Student: A loop arginine stands out beside a patch of helical leucines on this hydrogenase maturation protease from an Acidimicrobiia bacterium. The target sequence is MLVIGIGNEFRSDDAAGIEAARRIQERAPAIRVSWGEPMDLLELLGSDAETIVIDAVVGGGEPGTIHRIDVDNNPFPAYLRASSHNLDIADVIELARVLGRLPGGLRVYGIEAGTVAAGTEMTRAVSEAIETVVAEVCRA

The starting design, a 66-residue minibinder, is MSTEEISDQRERDLLRVYIDMLERQIEVTGDPERKKRAEERLELAREVFREKEREYRRRYGKSFSR

Predicted structure:
């Protein structure tokens, strides 16, 4: 199992995927963990490996809402967009599919962002959602 | 413009962003392994882009808009 945290660590709630990946690495050293910006995903996705991606999204829900998407042969939901990126995880997943780079099993945890202003602290709701996702991934 | 044509244009736009990113990585990386991987991926991405252009022209009778 490979876990990939997506985001930008300098942008408040946009760091949620990276923070989740860091906590998973600390708690479950046996899980392979990487992190980066959205386009790094195309380099990190391995063929045939079961993969979990964690990213901050904007889908119209309240901050800290957790979306659990299994990306097999179905498109990533178009209403879930990155909180602050020119490219988001949905765009990169579509690129991976078009290029034949999707792994055999891909799950995405999308955490609704509250704020992405540079230099601001992560919202409490998002911080709590990160812990929920970390606990789920470490128990799997 | 139909929903399908909009979707095809979005795929073209994403491929163009990816190609531009790979070209930049090739220019700036000091790591020979990363450069070689980026060059291989760029070649594949350009081939996919050309296929998408041919399919678009066949389907809609025109080239992608700029």
């Amino acid at each position: 199992m490979l876990v990939i945290g997506i985001g930008n660590e300098f942008r408040s709630d946009d760091a949620a995927g990276i923070e989740a990946a860091r906590r998973i690495q600390e708690r479950a050293p046996a899980i392979r963990v990487s992190w980066g910006e959205p386009m790094d995903l195309l380099e990190l996705l391995g063929s045939d490996a079961e993969t979990i991606v964690i990213d901050a999204v904007v889908g119209g829900g309240e901050p800290g809402t957790i979306h659990r998407i299994d990306v097999d042969n179905n498109p990533f939901p178009a209403y879930l967009r990155a909180s602050s990126h020119n490219l988001d995880i949905a765009d990169v997943i579509e690129l991976a599919r078009v290029l034949g780079r999707l792994p055999g099993g891909l799950r995405v945890y999308g955490i609704e962002a509250g704020t992405v202003a540079a230099g601001t602290e992560m919202t409490r709701a998002v911080s709590e959602a990160i812990e929920t996702v970390v606990a789920e991934v470490c128990r799997a | 413009m139909s929903t399908e044509e909009i979707s095809d244009q979005r795929e073209r736009d994403l491929l163009r962003v990816y190609i531009d990113m790979l070209e930049r990585q090739i220019e700036v990386t000091g790591d020979p392994e990363r450069k070689k991987r980026a060059e291989e991926r760029l070649e594949l991405a350009r081939e996919v882009f050309r296929e998408k252009e041919r399919e678009y022209r066949r389907r809609y009778g025109k080239s992608f808009s700029r």

Tutor: That arginine is the target's R101. Every structure here, and every verdict on whether binding rises, falls or holds, is computed rather than measured. Each round mutates the template, the best binder so far.

Student: Does L14Y with V48L leave affinity intact?

Tutor: No, predicted affinity drops sharply. The binder's L14, on helix 1, rests against the target's D91, E94 and L95, while its V48, on helix 2, meets L99. The variant cannot be placed reliably. Tyrosine may crowd the site, but either mutation could be responsible.

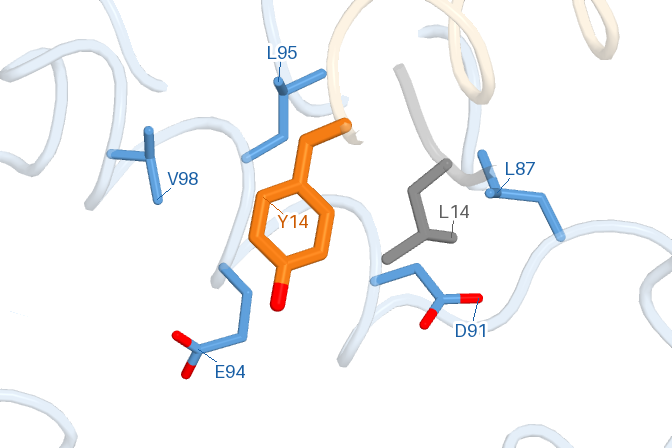
L14Y near the target's D91, E94 and L95, with the old side chain gray, the new one orange and target residues blue. Dashes in these pictures mark polar contacts in a single prediction; the text follows the consensus of the predictions, so the two can differ.

Student: Does the L14S, V17I variant retain less affinity than the template?

Tutor: Yes, it is predicted to retain less. V17, on helix 1, only grazes the target's L87, and the new binding mode is uncertain. Serine probably gives up leucine's nonpolar contact, though V17I may contribute.

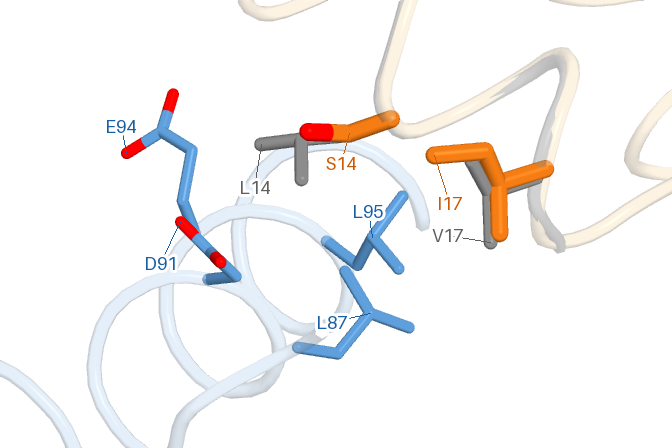
L14S and V17I, laid onto the earlier pose, near the target's L87, D91, E94 and L95.

Student: Before I put V48Y on the order sheet, does it hurt binding?

Tutor: Yes, modelled binding suffers. No dependable pose emerges, but this mutation comes alone, so tyrosine may be too large or polar for valine's place against the target's L99.

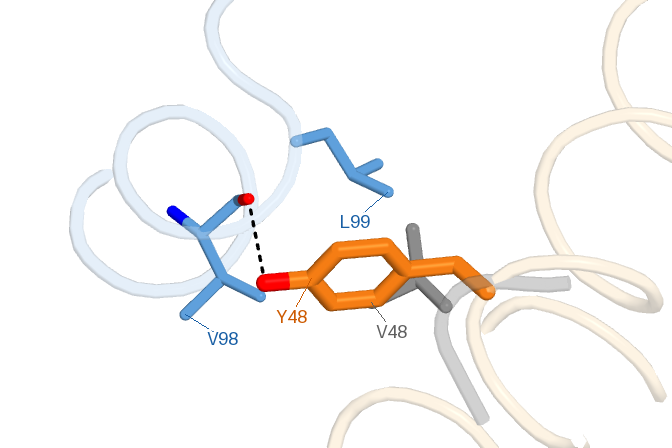
V48Y beside the target's V98 and L99.

Student: Is binding gained or reduced with E11H and K35L?

Tutor: Gained, by a large predicted margin. On helix 1, E11 touches the target's V98 but sits near E94, a like charge. H11 lies against both and hydrogen-bonds to E94. The binder's Y18 also gains a hydrogen bond to R101, while its R41 and V48 stop nestling against E43 and L99. Position 35, on helix 2, has no lasting target contact either way. Relieved repulsion is the likely explanation, though the mutations are not separated. Both enter the template.

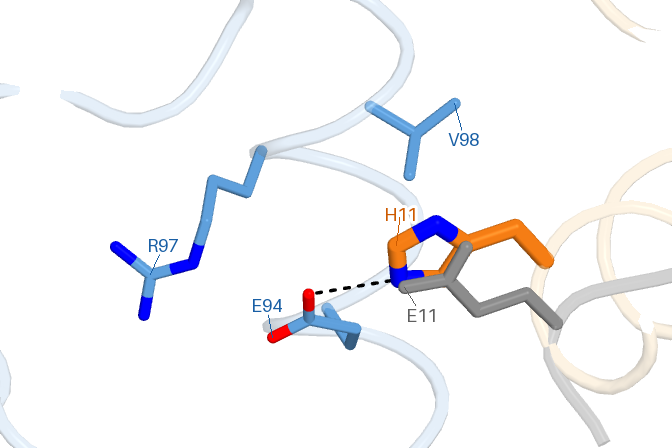
E11H near the target's E94, R97 and V98.

Student: Say what R10Y does to the interaction.

Tutor: It tightens it in the prediction. R10, on helix 1, forms a salt bridge with the target's D91. Y10 hydrogen-bonds to D91 instead and lays its ring against E94, and that added surface may outweigh the lost charge pair. The template takes Y10.

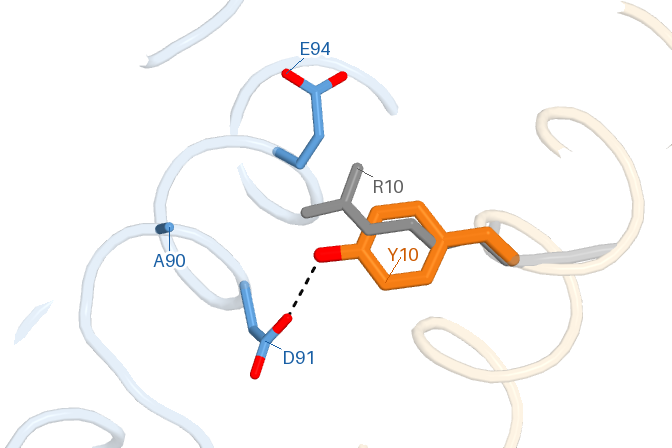
R10Y near the target's A90, D91 and E94.

Student: Does affinity survive A45M with K52D?

Tutor: No, computed affinity falls steeply. These helix 2 residues only brush the target, A45 at L99 and K52 at V98, and the variant has no trustworthy pose. Methionine might lack room, or the charge reversal might be costly.

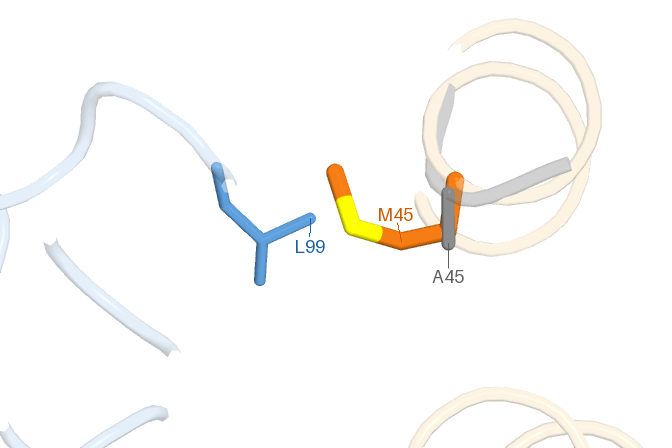
A45M, laid onto the earlier pose, beside the target's L99.

Student: Does V17L retain less affinity than the template?

Tutor: No, about the same is predicted. Valine now sits against the target's L87, and leucine does likewise, so either hydrophobic side chain seems adequate. The template keeps valine.

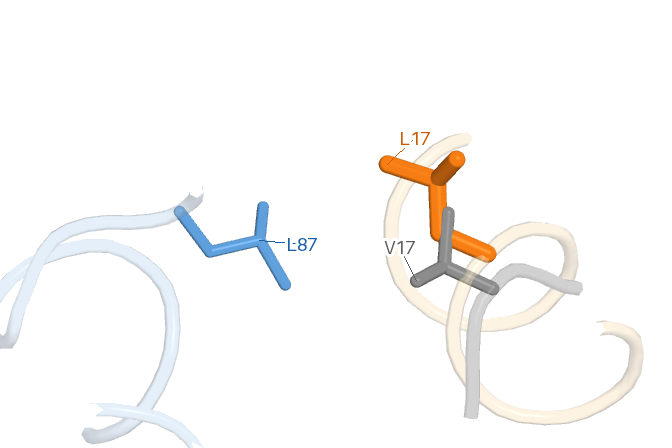
V17L beside the target's L87.

Student: Would ordering R41N cost me binding?

Tutor: No, it is predicted to be essentially neutral. R41, on helix 2, forms a salt bridge with the target's E43 but lies near the positive R101. Asparagine gives up both the attraction and the repulsion and hydrogen-bonds to R101, perhaps an even trade. R41 stays.

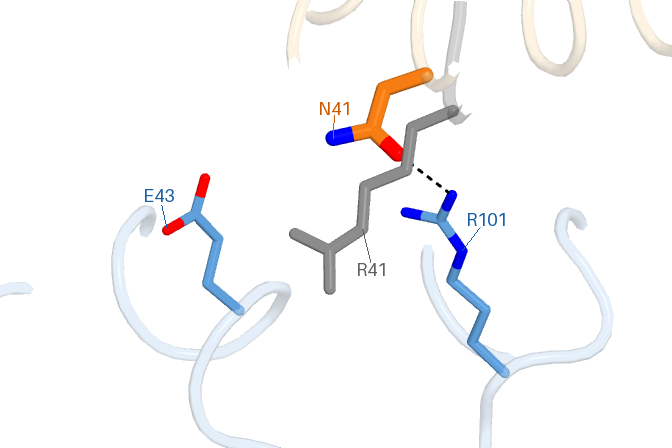
R41N near the target's E43 and R101.

Student: Is binding gained or reduced with Y18I and R41F?

Tutor: Greatly reduced, the prediction says. Y18, on helix 1, fits against the target's M39, L42, L95 and L99 and hydrogen-bonds to R101. Isoleucine lacks its reach and hydroxyl, and phenylalanine cannot pair with E43. With no reliable pose, their shares of the loss are unknown.

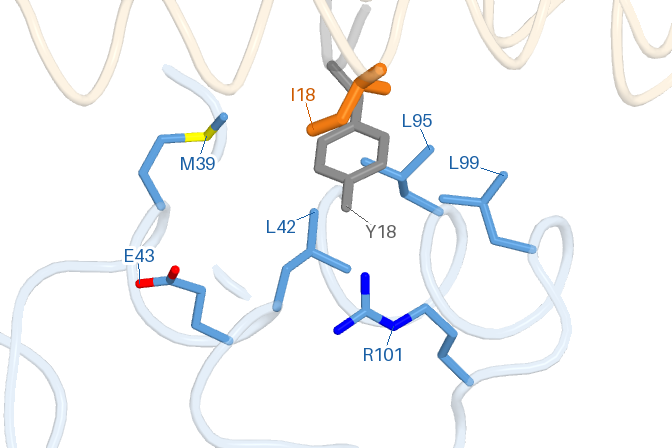
Y18I among the target's M39, L42, L95, L99 and R101.

Student: Say what Y18W with M21F does to the interaction.

Tutor: It loosens the modelled interaction greatly. W18 keeps tyrosine's hydrophobic partners but loses the bond to R101. F21, on helix 1, meets the target's M39 as methionine does, while the binder's L15 comes away from V98 and L99. The bulkier pair may disturb the fit, and neither can be blamed alone.

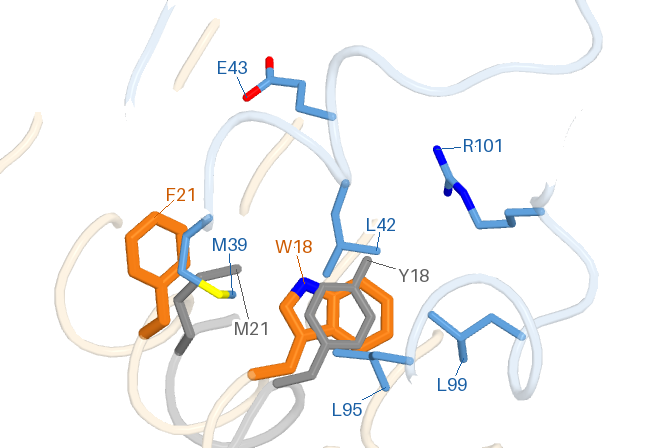
Y18W and M21F near the target's M39, L42, L95, L99 and R101.

Student: Do E27A and P32R leave affinity intact?

Tutor: Yes, expected affinity is intact. Position 27 on helix 1 and position 32 on helix 2 make no persistent target contact before or after, which probably explains it. Neither mutation is kept.

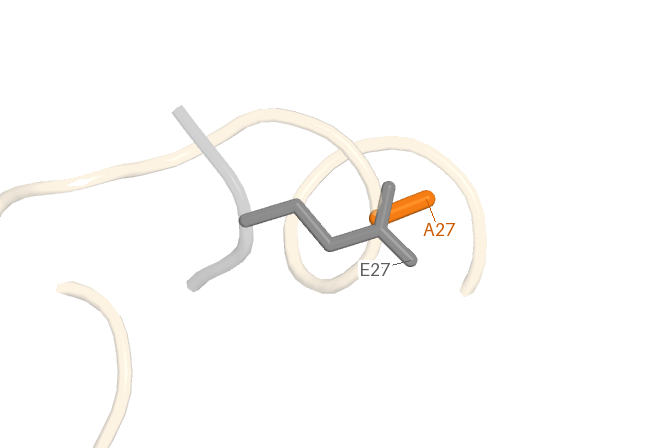
E27A, with no target residue close enough to be drawn.

Student: Does the L15V, A45S variant retain less affinity?

Tutor: No, it is predicted to retain about the same. L15, on helix 1, leans on the target's L95, V98 and L99, which the shorter valine only skims. S45 grazes L99 as alanine does. Close contact at 15 seems dispensable here, and the template is unchanged.

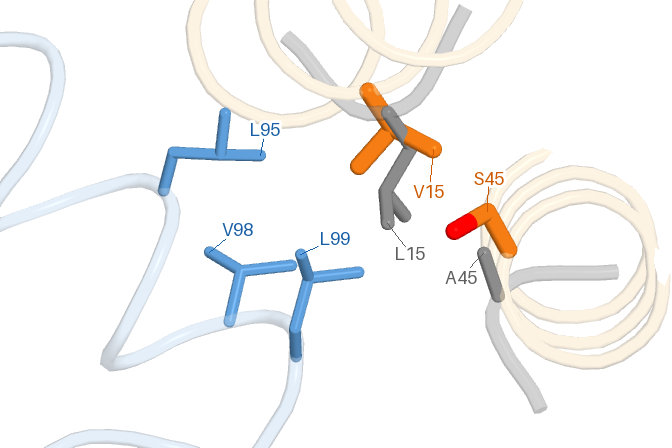
L15V and A45S near the target's L95, V98 and L99.

Student: Before I order H11W with L14F, do they hurt binding?

Tutor: Yes, predicted binding suffers badly. H11 bonds to the target's E94 and touches V98, with L14 close by against D91, E94 and L95. The variant's placement is uncertain, but larger rings at both positions could overcrowd this stretch.

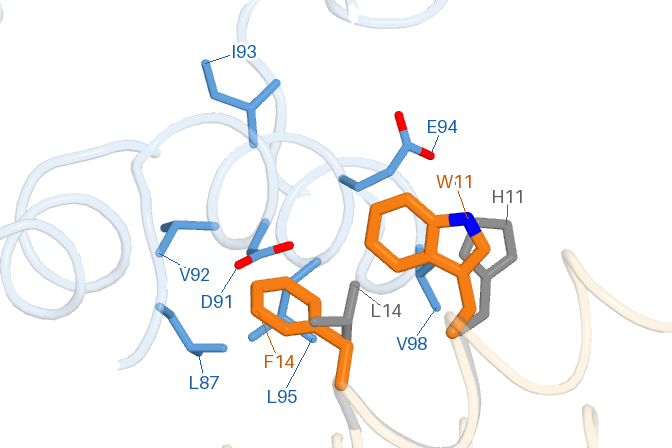
H11W and L14F, laid onto the earlier pose, near the target's D91, E94, L95 and V98.

Student: Is binding gained or reduced with V17L and Y18T?

Tutor: Reduced, in the prediction. L17 still meets the target's L87, but T18 keeps only L95, losing M39, L42, L99 and the bond to R101. The binder's L15 leaves L95 and L99. Its M21 reaches L87, and its R41 moves from R101 to touch M39 and hydrogen-bond to that backbone, apparently without making up the loss. Since V17L alone is neutral, the small threonine is the likely cause.

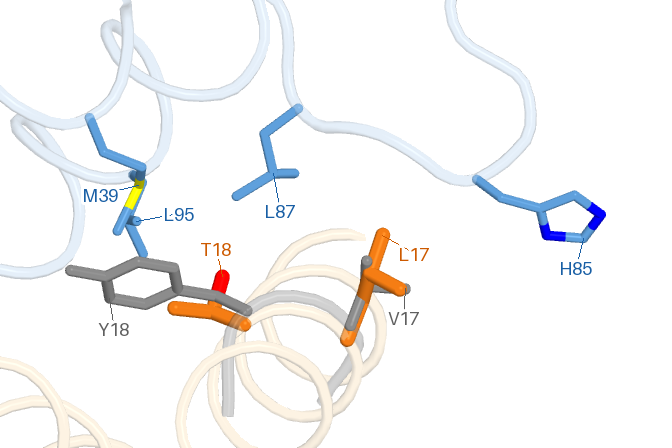
Y18T and V17L near the target's M39, L87 and L95, with the old binder laid onto the new pose.

Student: Say what Y10N with A45F does to the interaction.

Tutor: It loosens it greatly in the model, leaving no credible pose. Asparagine lacks the ring that Y10 rests on the target's E94 and may fall short of D91. Phenylalanine adds bulk where A45 just reaches L99. Either could explain the loss.

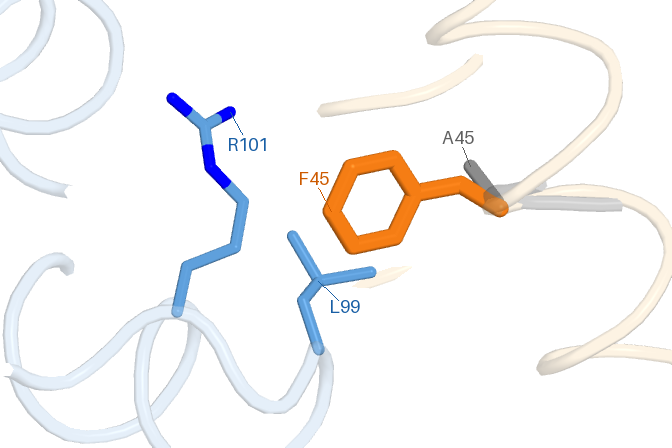
A45F, laid onto the earlier pose, near the target's L99 and R101.

Student: Do S7K and L44D leave affinity intact?

Tutor: Predicted affinity actually increases. S7, on helix 1, has no stable target contact, whereas K7 lightly brushes E94. Position 44, on helix 2, has none before or after. Lysine may suit the acidic neighborhood, but these contacts do not really explain the gain. Both mutations are kept.

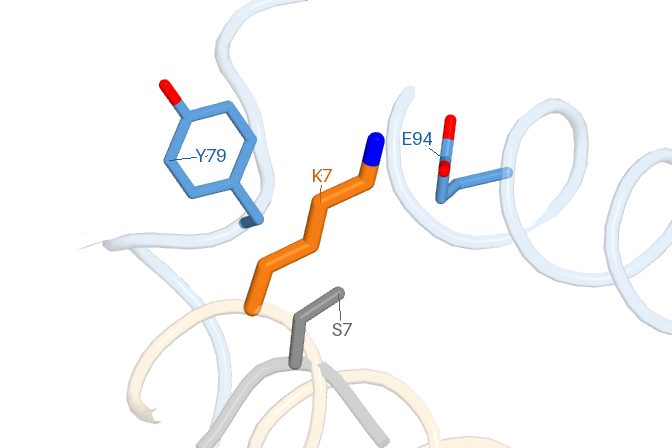
S7K near the target's Y79 and E94.

Student: Which design is best overall?

Tutor: The one carrying S7K, R10Y, E11H, K35L and L44D. It is predicted to bind far better than the start, with a confidently modelled interface. Its sequence is MSTEEIKDQYHRDLLRVYIDMLERQIEVTGDPERLKRAEERLEDAREVFREKEREYRRRYGKSFSR

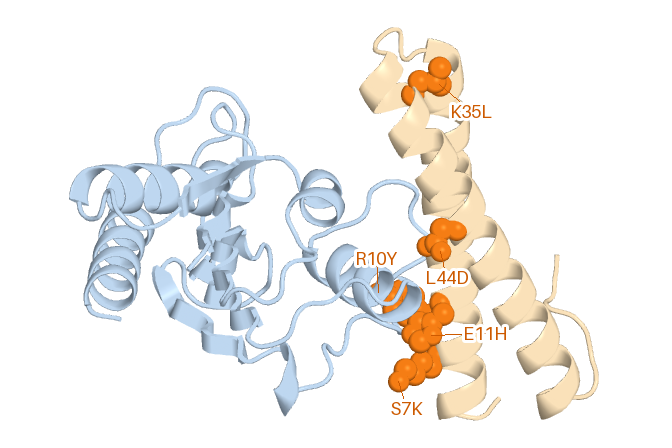
The final complex, with the target pale blue, the binder pale orange and side chains that differ from the start as orange spheres.

Student: What does this target want from a binder?

Tutor: The predictions favor an interface carried mainly by helix 1. The target's acidic D91 and E94 suit rings that can also hydrogen-bond, namely the binder's Y10 and H11, with a leucine beside them at 14 reaching L95. The hydrophobic patch of M39, L42, L95 and L99 suits the binder's Y18, which also bonds to R101. Around these, the binder's V17 meets L87, M21 meets M39 and V48 meets L99. There is latitude for leucine at 17, asparagine at 41, and valine at 15 together with serine at 45.

The predictions argue against tyrosine at 48 and probably against an acid at 11, facing E94. They also discourage replacing L14 or Y18 and putting bulk at 45, though those warnings all come from paired mutations.